The target here is an L,D-TPase catalytic domain-containing protein from Aquisalinus; L,D-transpeptidases are best known for crosslinking the bacterial cell wall. The binder is a nanobody, a single antibody domain that usually grips its target with three loops, CDR1 to CDR3. Everything below is a computed prediction, structures and outcomes alike, and nothing has been measured in a laboratory.

Target sequence: MQLKVTARKSEPRGVISVRDRHFDCALGPAGIVRRKSEGDGGTPLATMPLLQVYFRPDHVDRPQTRLTTVPLLPNMGWCDDPASPAYNRLVHLPFGGSHERMWRDDHAYDICVVLGWNYDKPRAGDGSAIFFHLAREDYSPTEGCIAVSMDDMLAILKQCGTGSEMHTLYAD

Starting nanobody: EVQLQASGGGLVQAGGSLRLSCAASRSLFIGRTMGWYRQAPGKQRELVASIYPKGITYYPDSVKGRFAISRDNAENTVYLQMNSLKPEDTAVYYCNTRKRESDEFWGQGTQVTVSS

The two are predicted to dock like this:
Amino acid sequence: MQLKVTARKSEPRGVISVRDRHFDCALGPAGIVRRKSEGDGGTPLATMPLLQVYFRPDHVDRPQTRLTTVPLLPNMGWCDDPASPAYNRLVHLPFGGSHERMWRDDHAYDICVVLGWNYDKPRAGDGSAIFFHLAREDYSPTEGCIAVSMDDMLAILKQCGTGSEMHTLYAD
Amino acid sequence: EVQLQASGGGLVQAGGSLRLSCAASRSLFIGRTMGWYRQAPGKQRELVASIYPKGITYYPDSVKGRFAISRDNAENTVYLQMNSLKPEDTAVYYCNTRKRESDEFWGQGTQVTVSS
């Protein structure tokens, strides 16, 4: 299954197309960028596999999907420290390097899909923590992730399994 | 303790300008996205400007072209220049800092009142 994400250059809003369905999404403030770097506010121009799906078992049921699902725990974080050997990996808290908490105070990571950007062999500074997660109510820009509503996330994940990919590209 | 201090609000006539500032501690500023939000009575808090660590900015359509956000990394301070103010810009303005939409901290607000 291929999920197409299209946006005009520099546009922080896009559309995810899955078969004949279309879903609005939020992107980074720089829109889709050709050369992603850490902190640039861009969503990578790439084909990225959908990896595991994290979910908040205290907020939502295990989503229906053929992707691997993993319940989030309060001690899970994601390392974004380019100098760390754990760069762009799940880490357990407390953690001494720069990271974000996956167990958030809001609902953004009630469902959080890891995308395979800079994942297999991470290059320091090329970007980390590129996820497919839940949008804010106003669909304001992400930090470079791709975000949709809960209803849209559930509908999309039903179509996803091993080998599913997210393909970002510019709209004409 | 409050480590974000928003200031610069006041009363201004429509068409006027104001410049808000928000001083932060180094730990709440370095490597973080800084934002300005506003909240009018009876309305939800809304984003009016963001500036990302590498300097890219974002504005919603309601203020685009009228508001400008900037940051001074040496002084750990973020600014909001508000031009061509309208009565509908009347609100309490807040600054915040965040990392990856989590780890948010909010400052005390400053009142902006735009008279017609």
């Amino acid at each position: 299954m291929q999920l197409k994400v299209t946006a005009r250059k520099s546009e922080p809003r896009g559309v995810i197309s899955v078969r004949d369905r279309h879903f609005d999404c939020a992107l980074g403030p720089a829109g889709i960028v050709r050369r992603k770097s850490e902190g640039d506010g861009g969503t990578p121009l790439a084909t990225m596999p959908l990896l595991q799906v994290y979910f908040r078992p205290d907020h939502v049921d295990r989503p229906q999907t053929r992707l691997t699902t993993v319940p989030l725990l309060p001690n899970m974080g994601w390392c974004d420290d380019p100098a760390s050997p754990a760069y762009n990996r799940l880490v357990h808290l407390p953690f001494g390097g720069s990271h974000e908490r996956m167990w958030r105070d809001d609902h953004a990571y009630d469902i959080c899909v890891v995308l395979g950007w800079n994942y297999d062999k991470p290059r320091a500074g090329d970007g980390s923590a590129i996820f497919f997660h839940l949008a804010r109510e106003d669909y304001s820009p992400t930090e470079g992730c791709i975000a949709v509503s809960m209803d849209d996330m559930l509908a999309i994940l039903k179509q996803c399994g091993t080998g599913s990919e997210m393909h970002t590209l510019y709209a004409d | 303790e409050v480590q974000l201090q928003a200031s610069g609000g006041g009363l201004v006539q429509a068409g006027g300008s104001l410049r808000l500032s928000c001083a932060a501690s180094r730990s709440l500023f370095i490597g973080r996205t800084m934002g300005w939000y506003r909240q009018a009575p009876g309305k939800q808090r809304e984003l009016v400007a963001s500036i990302y660590p590498k300097g890219i900015t974002y504005y919603p359509d309601s203020v685009k072209g009228r508001f400008a956000i900037s940051r001074d990394n040496a002084e750990n301070t973020v600014y909001l220049q508000m031009n061509s103010l309208k009565p509908e810009d009347t609100a309490v303005y807040y600054c915040n800092t965040r990392k990856r939409e989590s780890d948010e901290f909010w400052g005390q607000g400053t009142q902006v009142t735009v008279s017609s």

Residues are numbered sequentially along each chain, not by an antibody scheme. In the starting model, CDR2 lies over target loops: binder Y52 and I56 pack on P29, Y58 packs on P12 and P141, and K54 reaches S37 and E38. CDR3 sits in a strongly charged area. There binder K99 and R100 pair with the target acids D80 and E38, R98 pairs with E143, and E104 pairs with R136. In CDR1, T33 hydrogen-bonds to E143.

The first step changes two CDR3 neighbors. What happens with K99Y + E101G?

Result: The pair is superior by the score and becomes the best design so far. Y99 gives up the lysine's salt bridge with target D80 but still hydrogen-bonds to D80 and S98, and now packs on D80. G101 loses the glutamate's packing on T142 and E143, while its backbone bonds to R104 and R136. One possible reason is that an aromatic ring can combine packing with a polar contact, but the two replacements are not separated here.

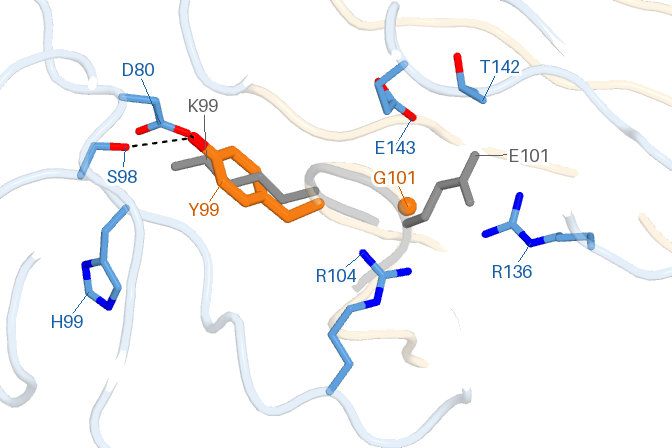
K99Y and E101G in close-up, old side chains gray, new ones orange and target residues blue, including D80, S98, R104 and R136. These views use one predicted model apiece and draw its polar contacts as dashes; the text follows the consensus of the predictions, so the two can differ.

Next, can CDR2 and CDR3 take K54H + R100N + S102Y together?

Result: This trio is expected to hurt, and badly; the best design so far stays. Before the change, binder K54 bonds to the backbone of E38, R100 forms salt bridges with E38 and D80, and S102 packs on R104. Afterwards the model finds no reliable placement, so new contacts can't be read. Losing arginine's charge beside two acids is a likely contributor, though the blame can't be divided among the three.

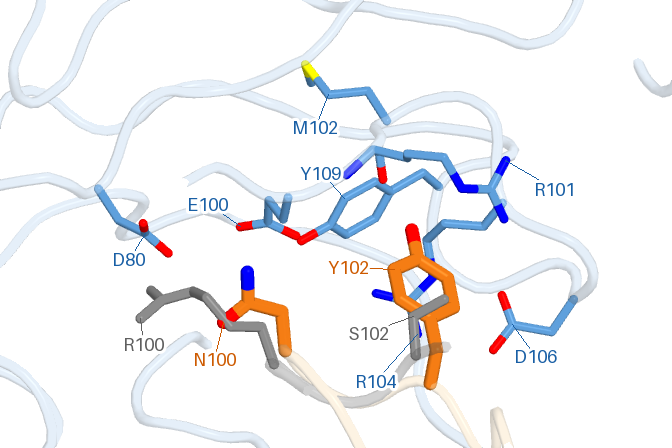
R100N and S102Y laid onto the earlier design's pose, near target residues D80, E100, R101 and R104.

What if two tyrosines give way to smaller or non-aromatic side chains, Y58T in CDR2 and Y99Q in CDR3?

Result: Far inferior by the score, so neither is kept. Binder Y58 had packed on target P12 and P141, and Y99 had touched D80 and S98. With both gone, the predicted interface is no longer dependable. Threonine and glutamine offer no aromatic surface, which probably matters most next to the prolines, but this step can't say which loss weighs more.

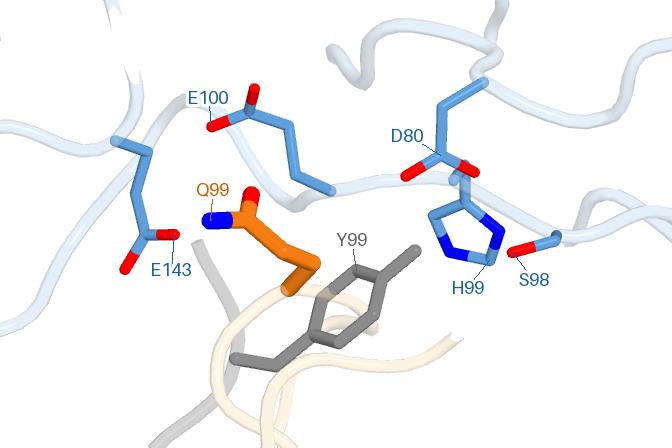
Y99Q in close-up, with target residues D80, S98, H99, E100 and E143.

Does the CDR2 lysine need its charge, or will a greasy side chain do? The replacement is K54I, alone.

Result: I54 is inferior by the score, and K54 remains. The lysine's bond to the backbone of target E38 disappears, along with its packing on G39. Isoleucine packs on D40 instead, and binder Y58 gains contact with S140. The likely reason is that isoleucine can't form hydrogen bonds or offer a positive charge in a spot lined with acids.

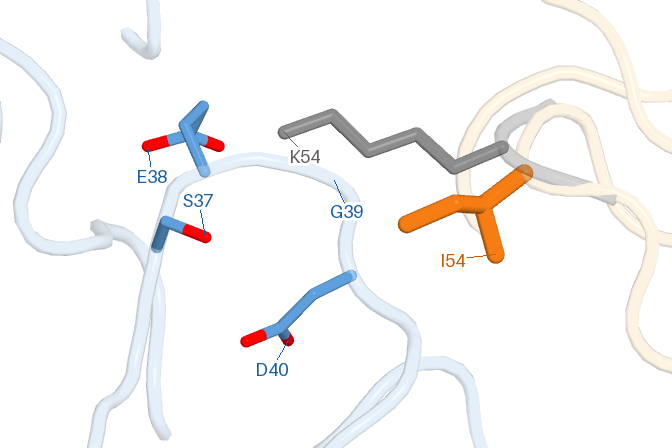
K54I in close-up, beside target residues S37, E38, G39 and D40.

How does the same position fare with an acid, when K54D is joined by R100V?

Result: The prediction turns much worse, and the best design so far is unchanged. Both replacements remove a positive charge, from K54 near E38 and from R100 near E38 and D80. The model then loses a trustworthy pose. An aspartate facing target acids should be repelled, and valine can't replace arginine's salt bridges, but the two effects remain entangled.

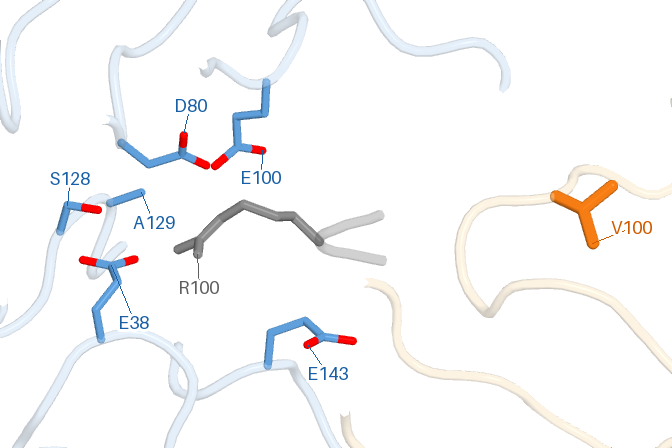
R100V laid onto the earlier design's pose, near target residues E38, D80, E100 and S128.

Now a single change further along CDR3: what does S102E do?

Result: It is superior by the score and is carried forward. Serine only packed on target R104. Glutamate keeps that contact, adds a salt bridge with R101 and bonds to the backbone of D105. It also sits near the like-charged D105 and D106, so the fit isn't free of strain. Elsewhere, binder R100 gains contacts with H99. The gain plausibly comes from placing a negative charge by R101 and R104.

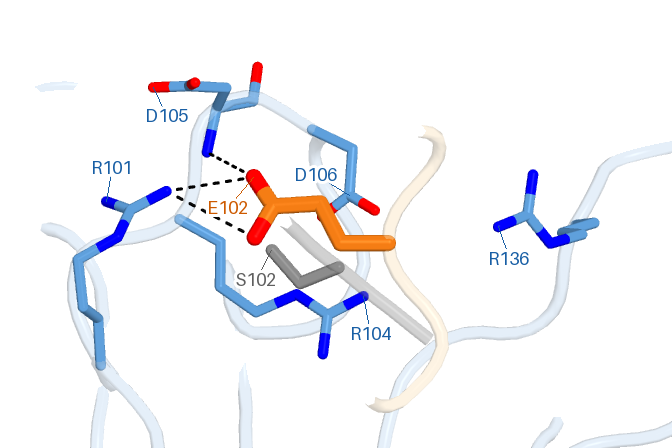
S102E in close-up, with target residues R101, R104, D105, D106 and R136.

With acids nearby as well, might the opposite charge work at this position? The step is E102R.

Result: Arginine is expected to hurt a great deal here, and E102 stays. R102 still packs on target R104, but the salt bridge with R101 and the bond to D105's backbone are gone. A positive side chain next to two target arginines is probably repelled, and the modelled contacts show no new pairing with D105 or D106 to make up for it.

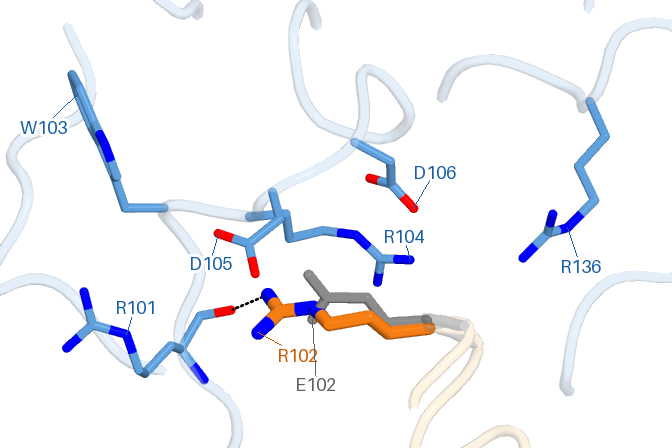
E102R in close-up, surrounded by target residues R101, R104, D105 and D106.

What about I56M in CDR2 together with R100S in CDR3?

Result: The pair is far inferior by the score and is dropped. Binder I56 had packed on target P29 and A30. R100 had bridged to D80 and touched S98, H99, E100 and R104. No dependable interface survives in the model. Serine is short and uncharged, so it can't stand in for arginine, which may explain much of the loss. The part played by methionine stays unknown.

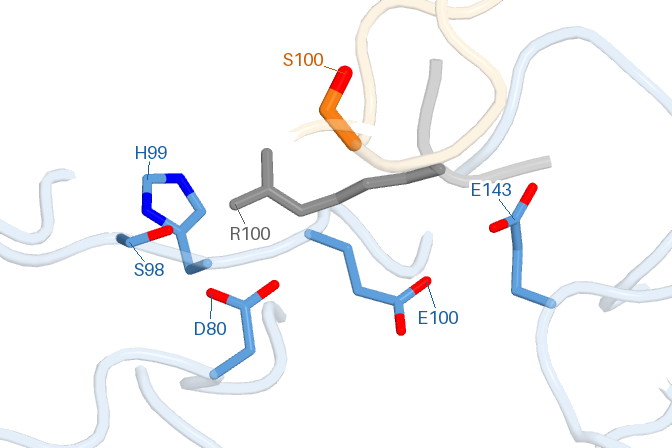
R100S in close-up, with target residues D80, S98, H99 and E100.

Position 100 has so far changed only in company. What does R100E do by itself?

Result: On its own, this replacement makes the prediction far worse, so R100 is kept. The arginine's salt bridge with target D80 and its neighboring contacts give way to a pose the model can't place with confidence. Here the cause is isolated to one residue, and charge is the natural explanation: glutamate would meet D80 and E100 with the same sign.

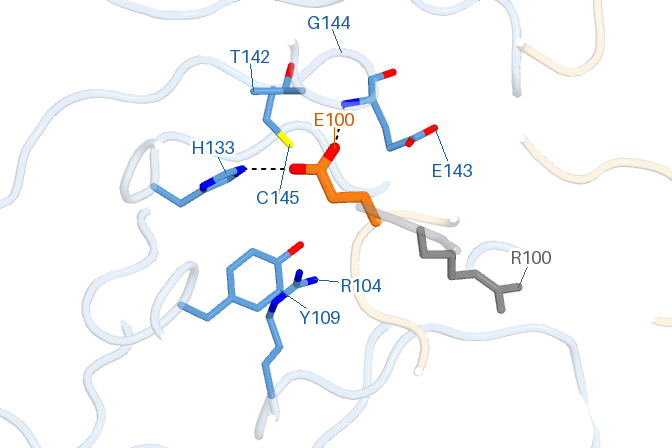
R100E in close-up, with target residues R104, Y109, H133, T142 and E143.

Can the other acid in this stretch of CDR3 be reversed, with D103R?

Result: No gain here; D103R is far inferior by the score, and D103 stays. In the best design so far, D103 forms a salt bridge with target R136. The replacement sets arginine against arginine, and the predicted binding mode becomes unreliable. Like-charge repulsion is the simplest reading.

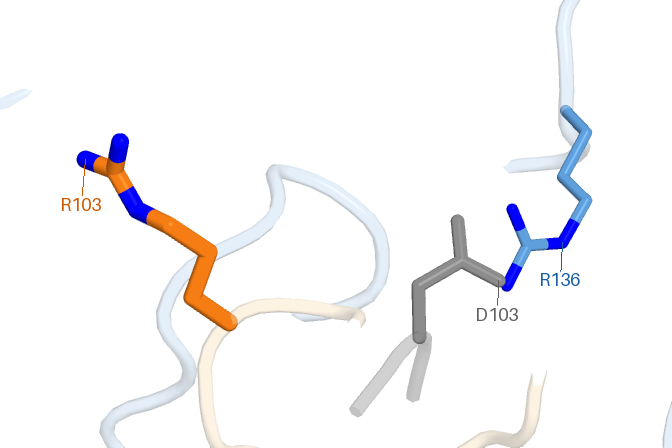
D103R laid onto the earlier design's pose, facing target residue R136.

Could a glutamate work one position earlier instead? This step combines I56V + G101E + E102G.

Result: The trio is inferior by the score, though not drastically, and isn't kept. E101 collects many contacts: a salt bridge with target R136, a bond to the backbone of E143, and packing on Y109, H133, T142 and E143. Meanwhile G102 has little more than a light touch on R104, and V56 still packs on P29 and A30. Losing E102's charge may outweigh what E101 gains, but the contacts alone don't settle it.

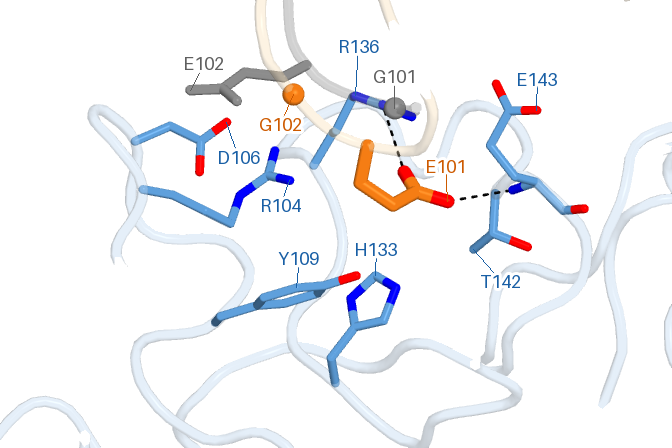
G101E and E102G in close-up, near target residues R104, Y109, H133, R136 and E143.

What happens when CDR1 and CDR3 change together, with I30S + G31R + Y99W?

Result: This combination is superior by the score and becomes the best design so far. Before it, none of the three binder residues held a steady contact in the model. Now R31 hydrogen-bonds to target S98 and W99 bonds to the backbone of H99, while S30 still touches nothing steadily. R100 gives up its contacts with S98 and H99, perhaps because the new residues use that same patch. Which replacement matters most isn't shown.

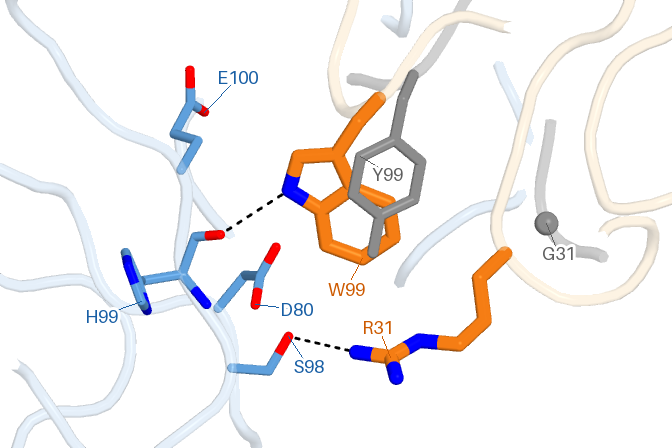
Y99W and G31R in close-up, with target residues D80, S98, H99 and E100.

Is the large tryptophan needed, or will a smaller aromatic ring serve? The test is W99H alone.

Result: Histidine is expected to hurt, and W99 stays. H99 has no steady contact with the target. R100 regains its bonds to S98 and to the backbone of target H99, but R31 loses S98, and K54 loses E38 and G39. Histidine's smaller ring probably fills this spot less well, so the neighbors shift without making up the difference.

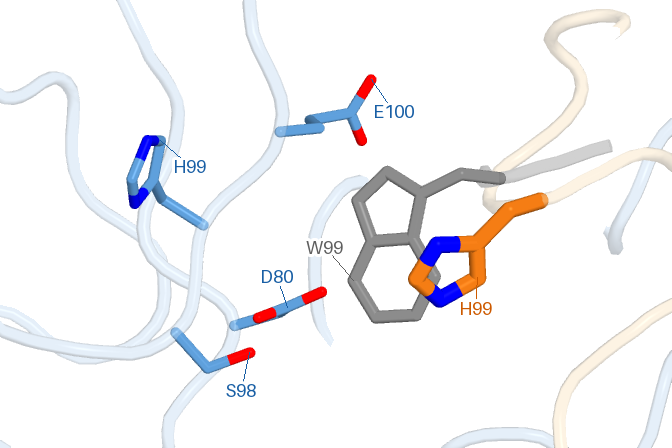
W99H in close-up, near target residues D80, S98, H99 and E100.

Does position 102 need a true negative charge, or only a polar side chain? E102N asks this directly.

Result: Asparagine is far inferior by the score, so the glutamate remains. N102 still packs on target R104 but loses the salt bridge with R101 and the bond to D105's backbone. Asparagine is polar but neutral and a little shorter, which fits the idea that charge counts here.

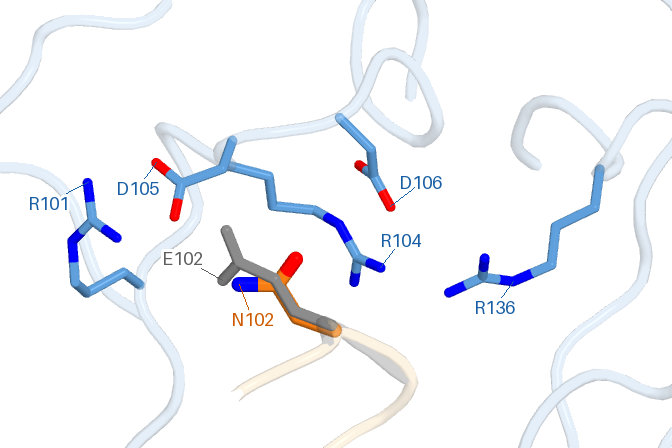
E102N in close-up, with target residues R101, R104, D105 and D106.

Can new contacts elsewhere pay for losing that glutamate? The replacements are I56T + W99R + E102S.

Result: The prediction drops sharply, and none of the three is kept. On paper, two look useful: T56 keeps its packing on target P29 and A30 and adds a bond to D40's backbone, while R99 forms a salt bridge with D80 and bonds to S98. But S102 has only a faint contact with R104, and R31 loses its bond to S98. The missing glutamate is a likely cause, though not an isolated one.

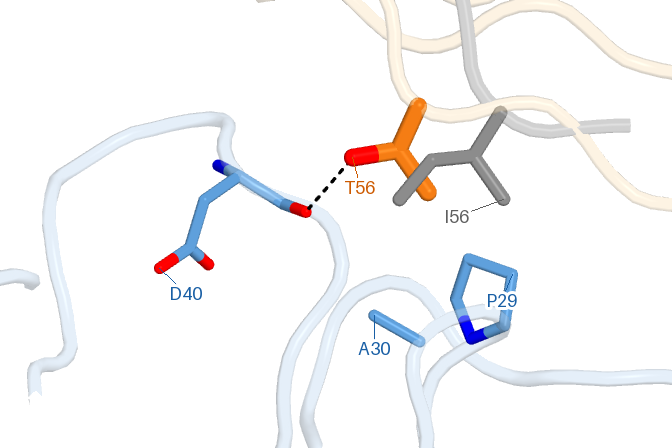
I56T in close-up, beside target residues P29, A30 and D40.

Finally, what do R31Y + R98Q + G101L do across CDR1 and CDR3?

Result: Far inferior by the score, this set leaves the best design so far in place. R31 had bonded to target S98, R98 had packed on R136 despite the matching charge, and G101's backbone had bonded to R104 and R136. The model no longer gives a pose worth interpreting. A bulky leucine in place of glycine may not fit, but any of the three could be responsible.

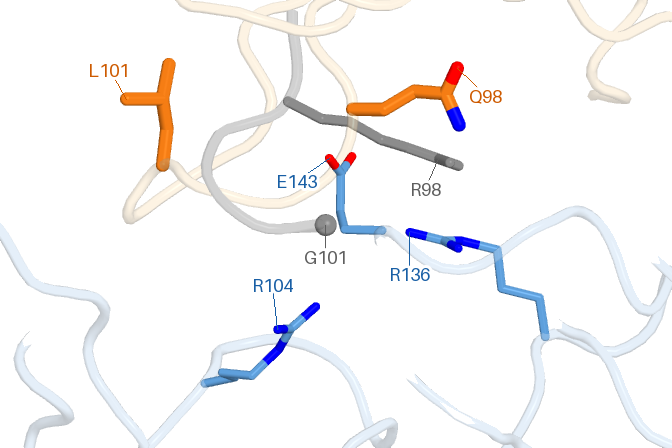
G101L and R98Q laid onto the earlier design's pose, near target residues R104, R136 and E143.

The overall best is therefore the design that gained I30S + G31R + Y99W on top of K99Y, E101G and S102E. It is far superior to the starting nanobody by the score, and its predicted interface is confident.

Final design: EVQLQASGGGLVQAGGSLRLSCAASRSLFSRRTMGWYRQAPGKQRELVASIYPKGITYYPDSVKGRFAISRDNAENTVYLQMNSLKPEDTAVYYCNTRWRGEDEFWGQGTQVTVSS

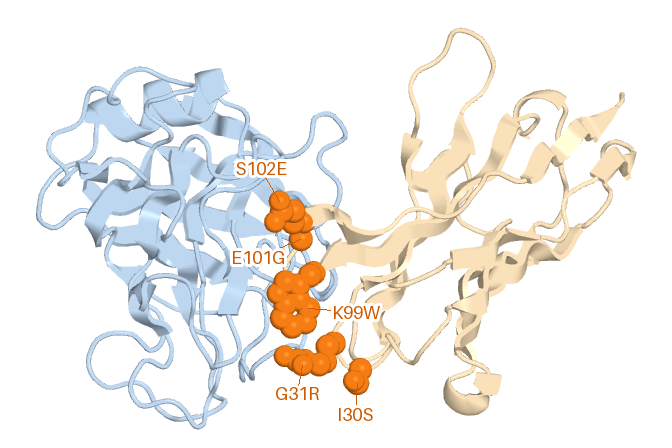
The whole final complex, target pale blue and binder pale orange, with the side chains that differ from the start as orange spheres.

What does this target want from a binder? The predictions favor matching its patches of charge. Position 102 is the clearest case: glutamate suits target R101 and R104, while arginine and asparagine each fail alone. Position 103 should stay acidic to face R136. Position 100 needs a long, positive side chain near E38 and D80; glutamate fails there alone, and asparagine, valine and serine fail in company.

In CDR2, lysine at 54 beats isoleucine, most likely through its polar, charged reach to E38. Keeping tyrosine at 58 against the prolines is sensible, though it was changed only alongside Y99. Position 56 tolerates some variety in its contacts with P29 and A30, but no replacement there was tried alone.

At 99, a large aromatic is favored. Tryptophan beats histidine in a direct comparison, while its edge over tyrosine came with other changes. Arginine at 31 and glycine at 101 belong to the best design, but their separate worth is unproven. Above all, avoid putting positive charge by the target's arginines or negative charge by D80 and E38, and don't judge a design by its number of contacts: several replacements gained some and still lost ground.